# Minibinder replacements against a Eubacterium anti-sigma factor antagonist

The target is an anti-sigma factor antagonist from Eubacterium, or possibly one domain of it.

Target sequence: MTITTTAKENTLYVALEGRIDTISGPQLERELSGAIDNIDTLILNLEKIDYVSSAGIRAMLSLHKKMAAKKGSMKLQNLNNSVLSVLKMTKLDSIFCVD

Starting minibinder, 94 residues: MRIRINVDGEIQEVEKDDTWSSGDAFVSALYLLWRGGVVSEDTVDNFPQFGEDDSAEEVAEFHRRAGIDVEAEYDPSTNTVTYTWGNITVEVSN

The two are predicted to dock like this:
């Protein structure tokens, strides 16, 4: 999975490409753990993500909880129908701010 | 894929267009049950991760090593994996 970050003011823009799975989910958590220390808004662009496993869900929940704990926010953008369906069937679409 | 979730006789079914591993389907059912108040947040936060290619038996064994007593059975005649954990049964069929 390719991770591209751009920081602007208090917002971190993260473009993801590929799959969020058992390998790349933990990588996403590790790469973003420090990067979110000084921002209040995390934006994940999933336009180029075609697959999210249960490990990918866990990684996104972990990041969401870290942002929520410091009273920040996380948004998911540009989900395809398959990924959106996963969030809806698990009722996680009510937790994630999906656009 | 069809995911049938039974909790003490109360049944929910969901369908998904994409193919997950049966293990991913099982963990996703736990997320749904967490959202419904049946499974604790601590449970879903600490559930072991496993590979997307793991068999039902490998998934069950991985959970047992982590101290979570999950049984798994595969029925080749219906291509269905059944995970059992306490009062929760999850059937995953294609």

The target's site combines hydrophobic helix residues (Ile57, Leu61, Val86, Met89, Leu92 and Ile95) with the stretch from Tyr51 to Ser54 and the basic residues Arg19, Arg58, Lys65 and Lys91. The binder meets it with two helices, its second strand and nearby loops. All structures and outcomes here are computed, and none has been checked by experiment.

## D24P

Asp24, in the binder's first helix, hydrogen bonds to target Tyr51 and to the side chain and backbone of Ser54. With proline there, the design is far less likely to bind, by the model. No reliable pose emerges, probably because proline cannot supply those bonds and may strain the helix.

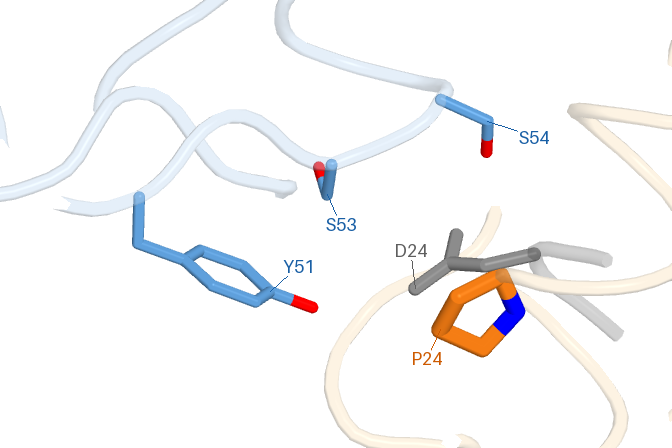
D24P overlaid on the earlier pose, with the old side chain gray, the new one orange and target Tyr51, Ser53 and Ser54 blue. Here and below, any dashes link polar atoms that lie close in one sampled model; the description keeps to bonds found in a majority of the models.

## G36E

Gly36, in the same binder helix, has no consistent contact with the target. Glutamate is predicted to boost binding, making this the best design so far. Glu36 lies against target Lys91 and forms a salt bridge with it, a charge pairing that likely explains the gain.

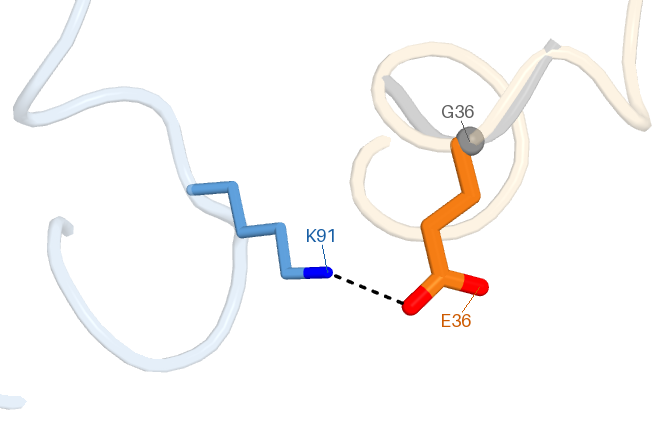
G36E beside target Lys91.

## D18G

Binder loop residue Asp18 hydrogen bonds to target Ser82. Replacing it with glycine is expected to reduce affinity sharply. The model cannot place the binder with confidence, perhaps because glycine both removes the bonding group and loosens the loop.

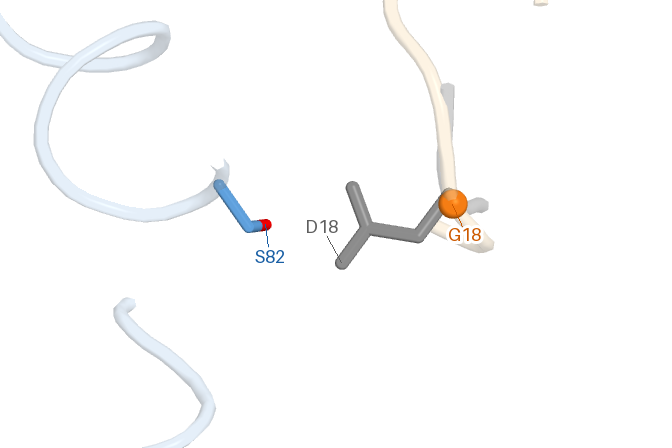
D18G overlaid on the earlier pose, near target Ser82.

## V27L

Val27, in the binder's first helix, rests against target Ser54. Leucine is predicted to be strongly deleterious. It still touches that serine, while binder Glu52 loses its links to target Arg19 and Tyr51. The longer side chain may crowd a tight spot and shift the binder.

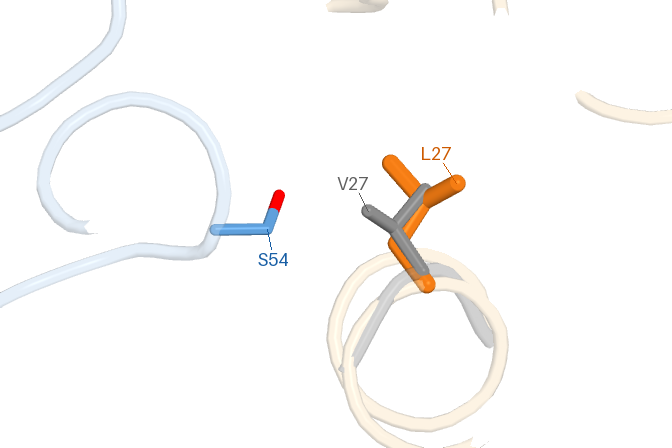
V27L next to target Ser54.

## R35V

From the first helix, binder Arg35 lies along target Lys91, Leu92 and Ile95, and hydrogen bonds to Ser94 and the Lys91 backbone. Valine is predicted to diminish binding. It keeps only the packing against target Lys91, presumably being too short to reach the rest, and its side chain cannot hydrogen bond.

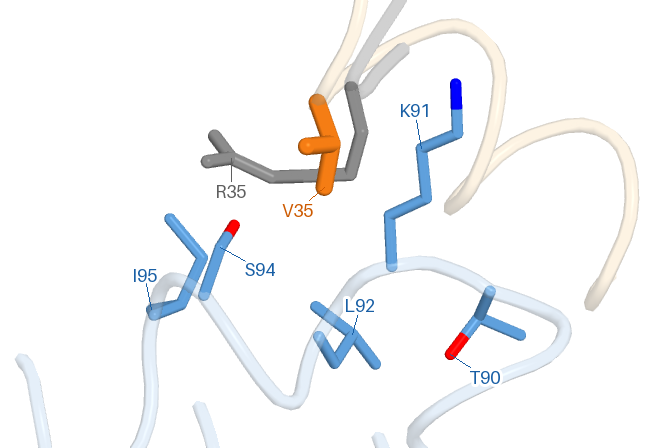
R35V with target Lys91, Leu92, Ser94 and Ile95.

## P48I

Pro48, in a binder loop, only grazes target Arg58. The isoleucine design is less likely to bind, by the model. Ile48 finds no lasting partner, and other contacts drop out, including binder Val14 with target Met89. Proline may matter here mainly for shaping the loop.

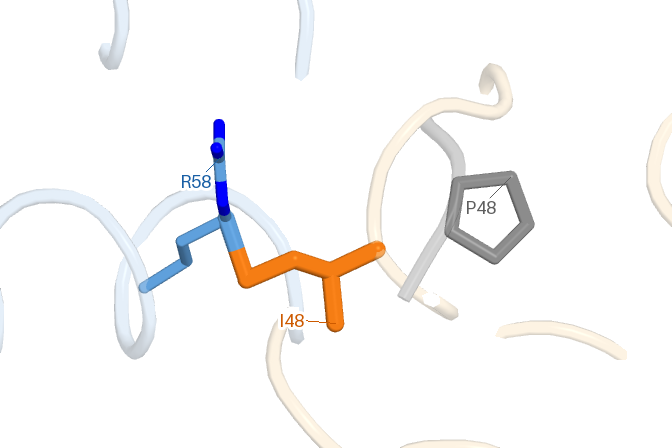
P48I near target Arg58.

## D24E

In the best design so far, binder Asp24 sits against target Ser54 and bonds to its side chain and backbone. A large loss of affinity is expected with glutamate. The design has no dependable pose despite keeping the charge, which suggests that these bonds need aspartate's shorter reach.

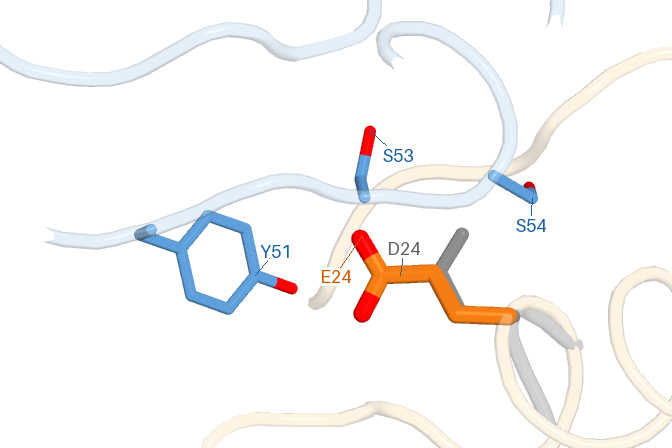
D24E overlaid on the earlier pose, with target Tyr51, Ser53 and Ser54.

## W20F + F47Q + F50T

All three positions are in binder loops. Trp20 touches target Tyr51, Val86 and Met89 and bonds to the Val52 backbone, while binder Phe47 and Phe50 use their own backbones to bond to target Arg58 and Thr22, respectively. Together the replacements are predicted to be neutral, and they are not kept.

Binder Phe20 loses the hydrogen bond but retains the packing and adds target Ser53. Both backbone bonds from positions 47 and 50 survive, so the set probably preserves most of what the old residues provide.

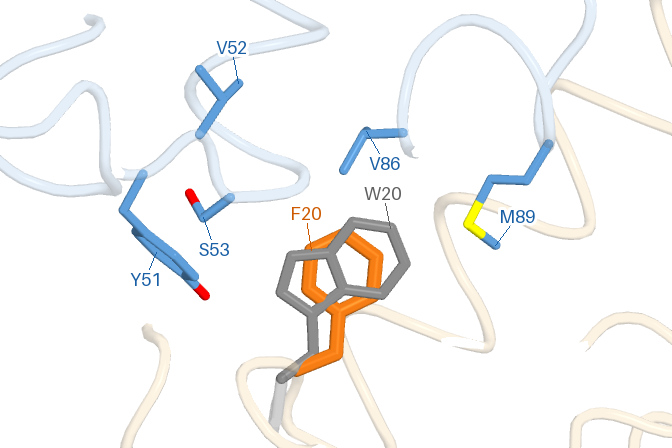
W20F among target Tyr51, Val52, Ser53, Val86 and Met89.

## R35Q

Glutamine replaces binder Arg35, which spans target Lys91, Leu92, Ser94 and Ile95. This is predicted to diminish binding severely. No convincing pose results, suggesting that polarity alone cannot stand in for arginine's length and guanidinium group.

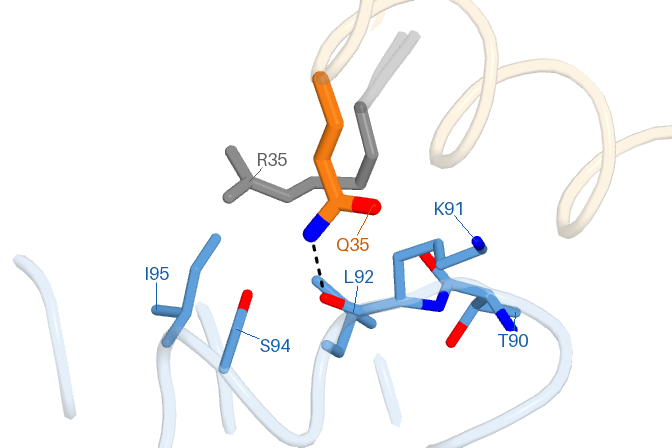
R35Q with target Lys91, Leu92, Ser94 and Ile95.

## F47Y

Tyrosine adds a hydroxyl to binder Phe47, whose backbone bonds to target Arg58. By the model, the design is much less likely to bind. That bond persists, binder Gln49 gains packing against target Ala55 and Arg58, and binder Asp18 loses its bond to target Ser82. These mixed changes do not explain so large a drop.

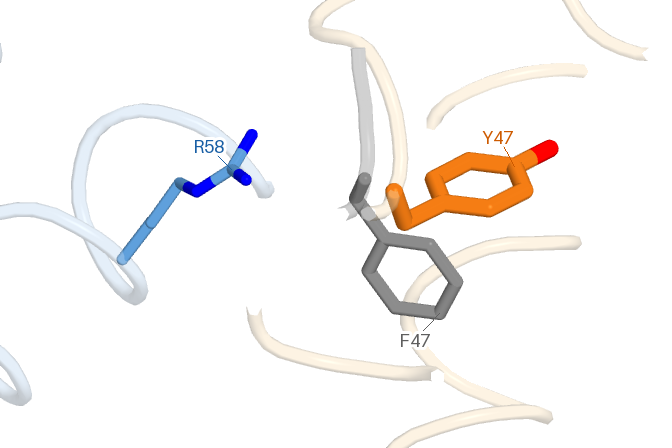
F47Y beside target Arg58.

## T19D

Binder loop residue Thr19 makes only slight contact with target Tyr51. Aspartate is expected to enhance affinity, and it joins G36E in the best design so far. Asp19 presses against that tyrosine and hydrogen bonds to it through its own backbone, so the benefit plausibly comes from a better seated loop.

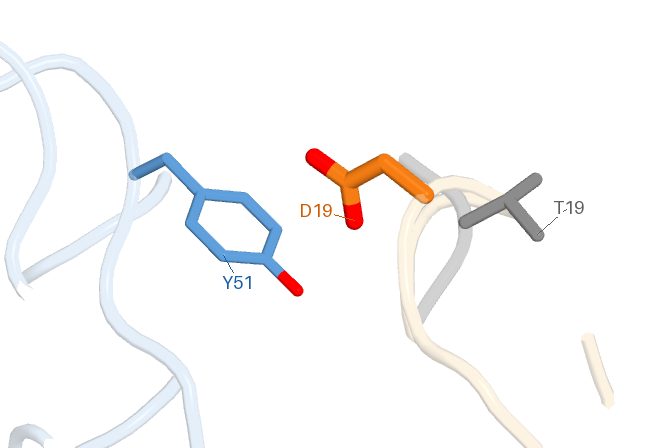
T19D next to target Tyr51.

## K16A

Lys16, on the binder's second strand, lies against target Met89. Trimming it to alanine is predicted to be deleterious. Ala16 hardly reaches the methionine, so the likely cost is the packing supplied by lysine's hydrocarbon stem.

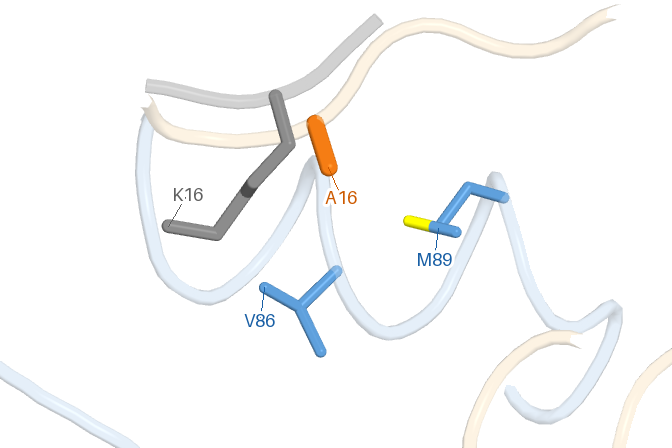
K16A with target Val86 and Met89.

## I3V

On the binder's first strand, Ile3 just brushes target Met89. Valine is expected to reduce affinity. The faint contact disappears and no others change, which leaves the result largely unexplained.

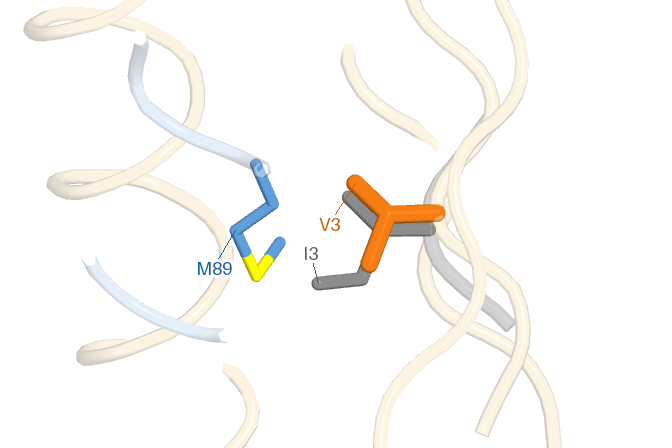
I3V near target Met89.

## F47I

Isoleucine takes the place of binder Phe47, the backbone partner of target Arg58. Predicted binding is essentially unchanged, and the best design so far stays as it is. Ile47 only skims the arginine, so neither the ring nor that bond appears essential.

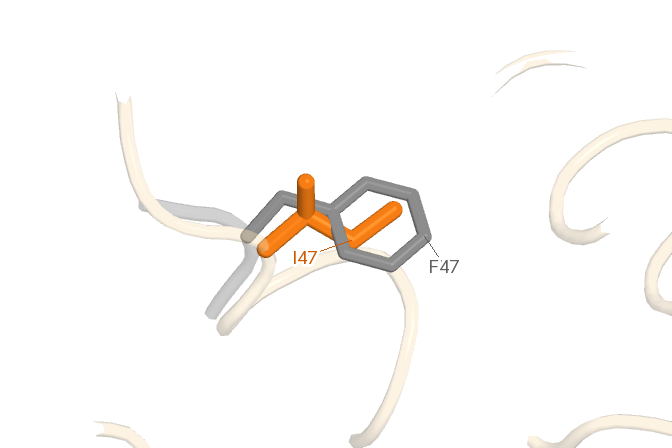
F47I, with no target residue close enough to be drawn.

## K16A + D17P + F47I

Binder Lys16 touches target Met89, the adjoining loop residue Asp17 grazes target Ser82, and binder Phe47 bonds through its backbone to target Arg58. The combination is predicted to be beneficial, and all three replacements enter the best design so far.

Binder Pro17 now rests on target Val86, while Ala16 and Ile47 maintain their predecessors' contacts. Alone, K16A is predicted to be deleterious and F47I neutral, so proline may add packing and stiffen the loop in a way that suits alanine. D17P is never tested alone, however, and the gain belongs to the set.

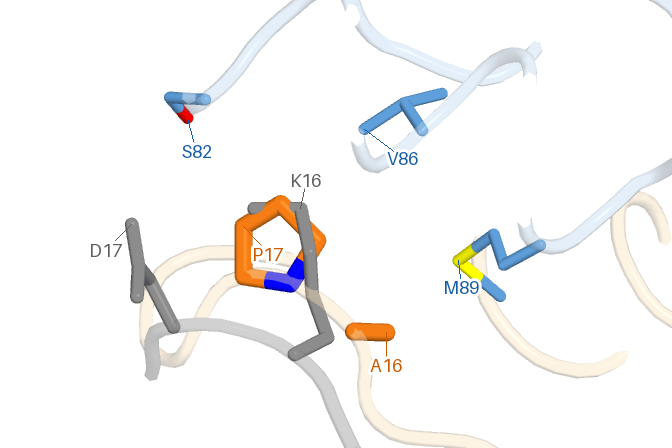
K16A + D17P with target Ser82, Val86 and Met89.

## R35H

Binder Arg35 still covers target Lys91, Leu92 and Ile95 and bonds to Ser94. Histidine leaves the design less likely to bind, by the model. It touches only target Lys91, and binder Glu36 loses its salt bridge to that lysine. As with valine and glutamine, insufficient reach is a plausible cause.

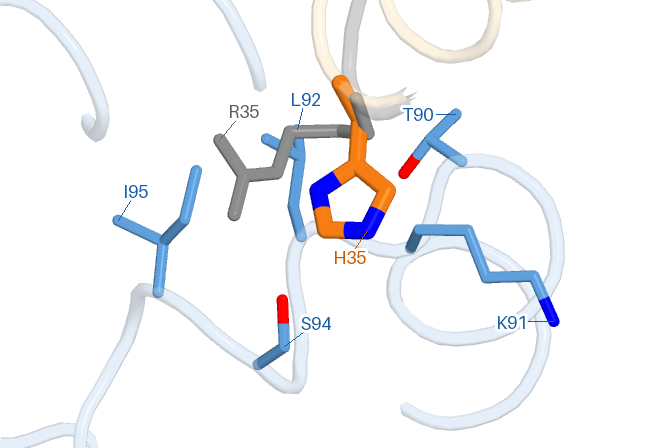
R35H with target Lys91, Leu92, Ser94 and Ile95.

## W20Y

Binder Trp20 now contacts target Tyr51, Ser53 and Val86 and bonds to the Val52 backbone. Tyrosine is predicted to be neutral and is not carried forward. It reproduces all these contacts, suggesting that a smaller aromatic ring suffices.

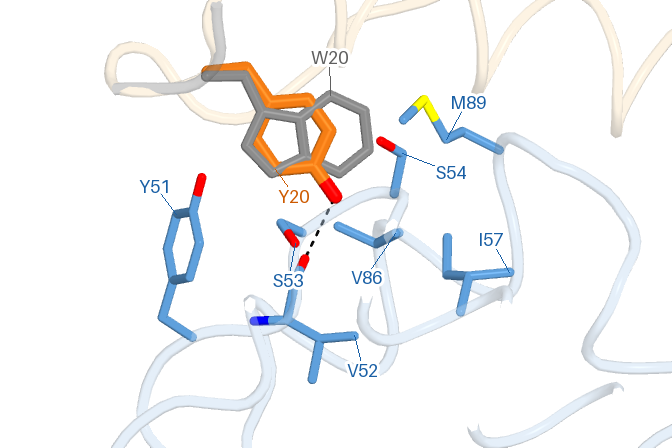
W20Y among target Tyr51, Val52, Ser53 and Val86.

## D19E

Asp19, in the same binder loop, leans on target Tyr51. Glutamate is expected to leave affinity about the same, so aspartate stays. Glu19 holds the contact and adds a salt bridge to target Arg19, whose value may be offset by the cost of ordering a longer side chain.

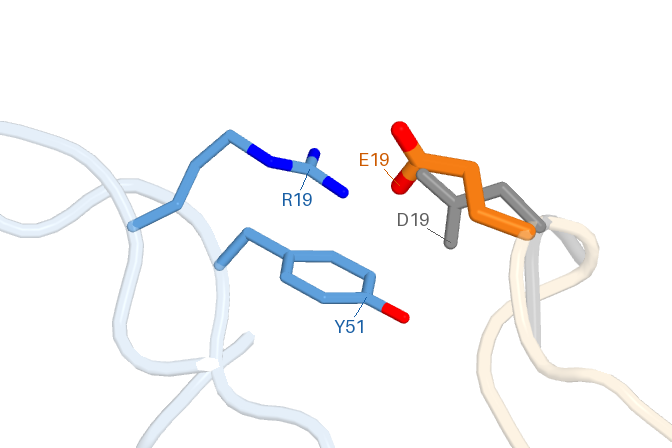
D19E with target Arg19 and Tyr51.

## G36E + T19D + K16A + D17P + F47I

The best design overall carries these five replacements. By the model, it is far more likely to bind than the starting design, and its interface is predicted with confidence.

Final sequence: MRIRINVDGEIQEVEAPDDWSSGDAFVSALYLLWREGVVSEDTVDNIPQFGEDDSAEEVAEFHRRAGIDVEAEYDPSTNTVTYTWGNITVEVSN

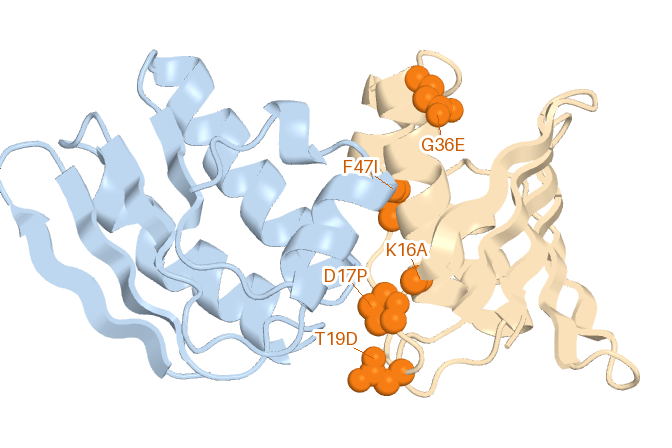
The whole final complex, with the target pale blue, the binder pale orange and side chains that differ from the start as orange spheres.

## What the target wants from a binder

The predictions favor an interface built on the binder's first helix: aspartate at 24 and compact valine at 27 against target Ser54, arginine at 35 reaching target Ser94 and Ile95, and glutamate at 36 paired with target Lys91. Binder Tyr31, Leu32 and Trp34 cover the largely hydrophobic surface around target Leu61 and Leu92, and binder Glu41 and Asp45 pair with target Lys65, though no design tests these five positions.

In the binder's loops, the predictions favor an acidic residue at 19 and proline at 48, and they accept different aromatic rings at 20. Proline at 17 is favored together with alanine at 16 and isoleucine at 47.

Predicted binding suffers from proline or glutamate at binder position 24, leucine at 27, shorter side chains at 35, glycine at 18, tyrosine at 47 and isoleucine at 48. Shortening binder Ile3 or Lys16 alone, beside target Met89, is also disfavored.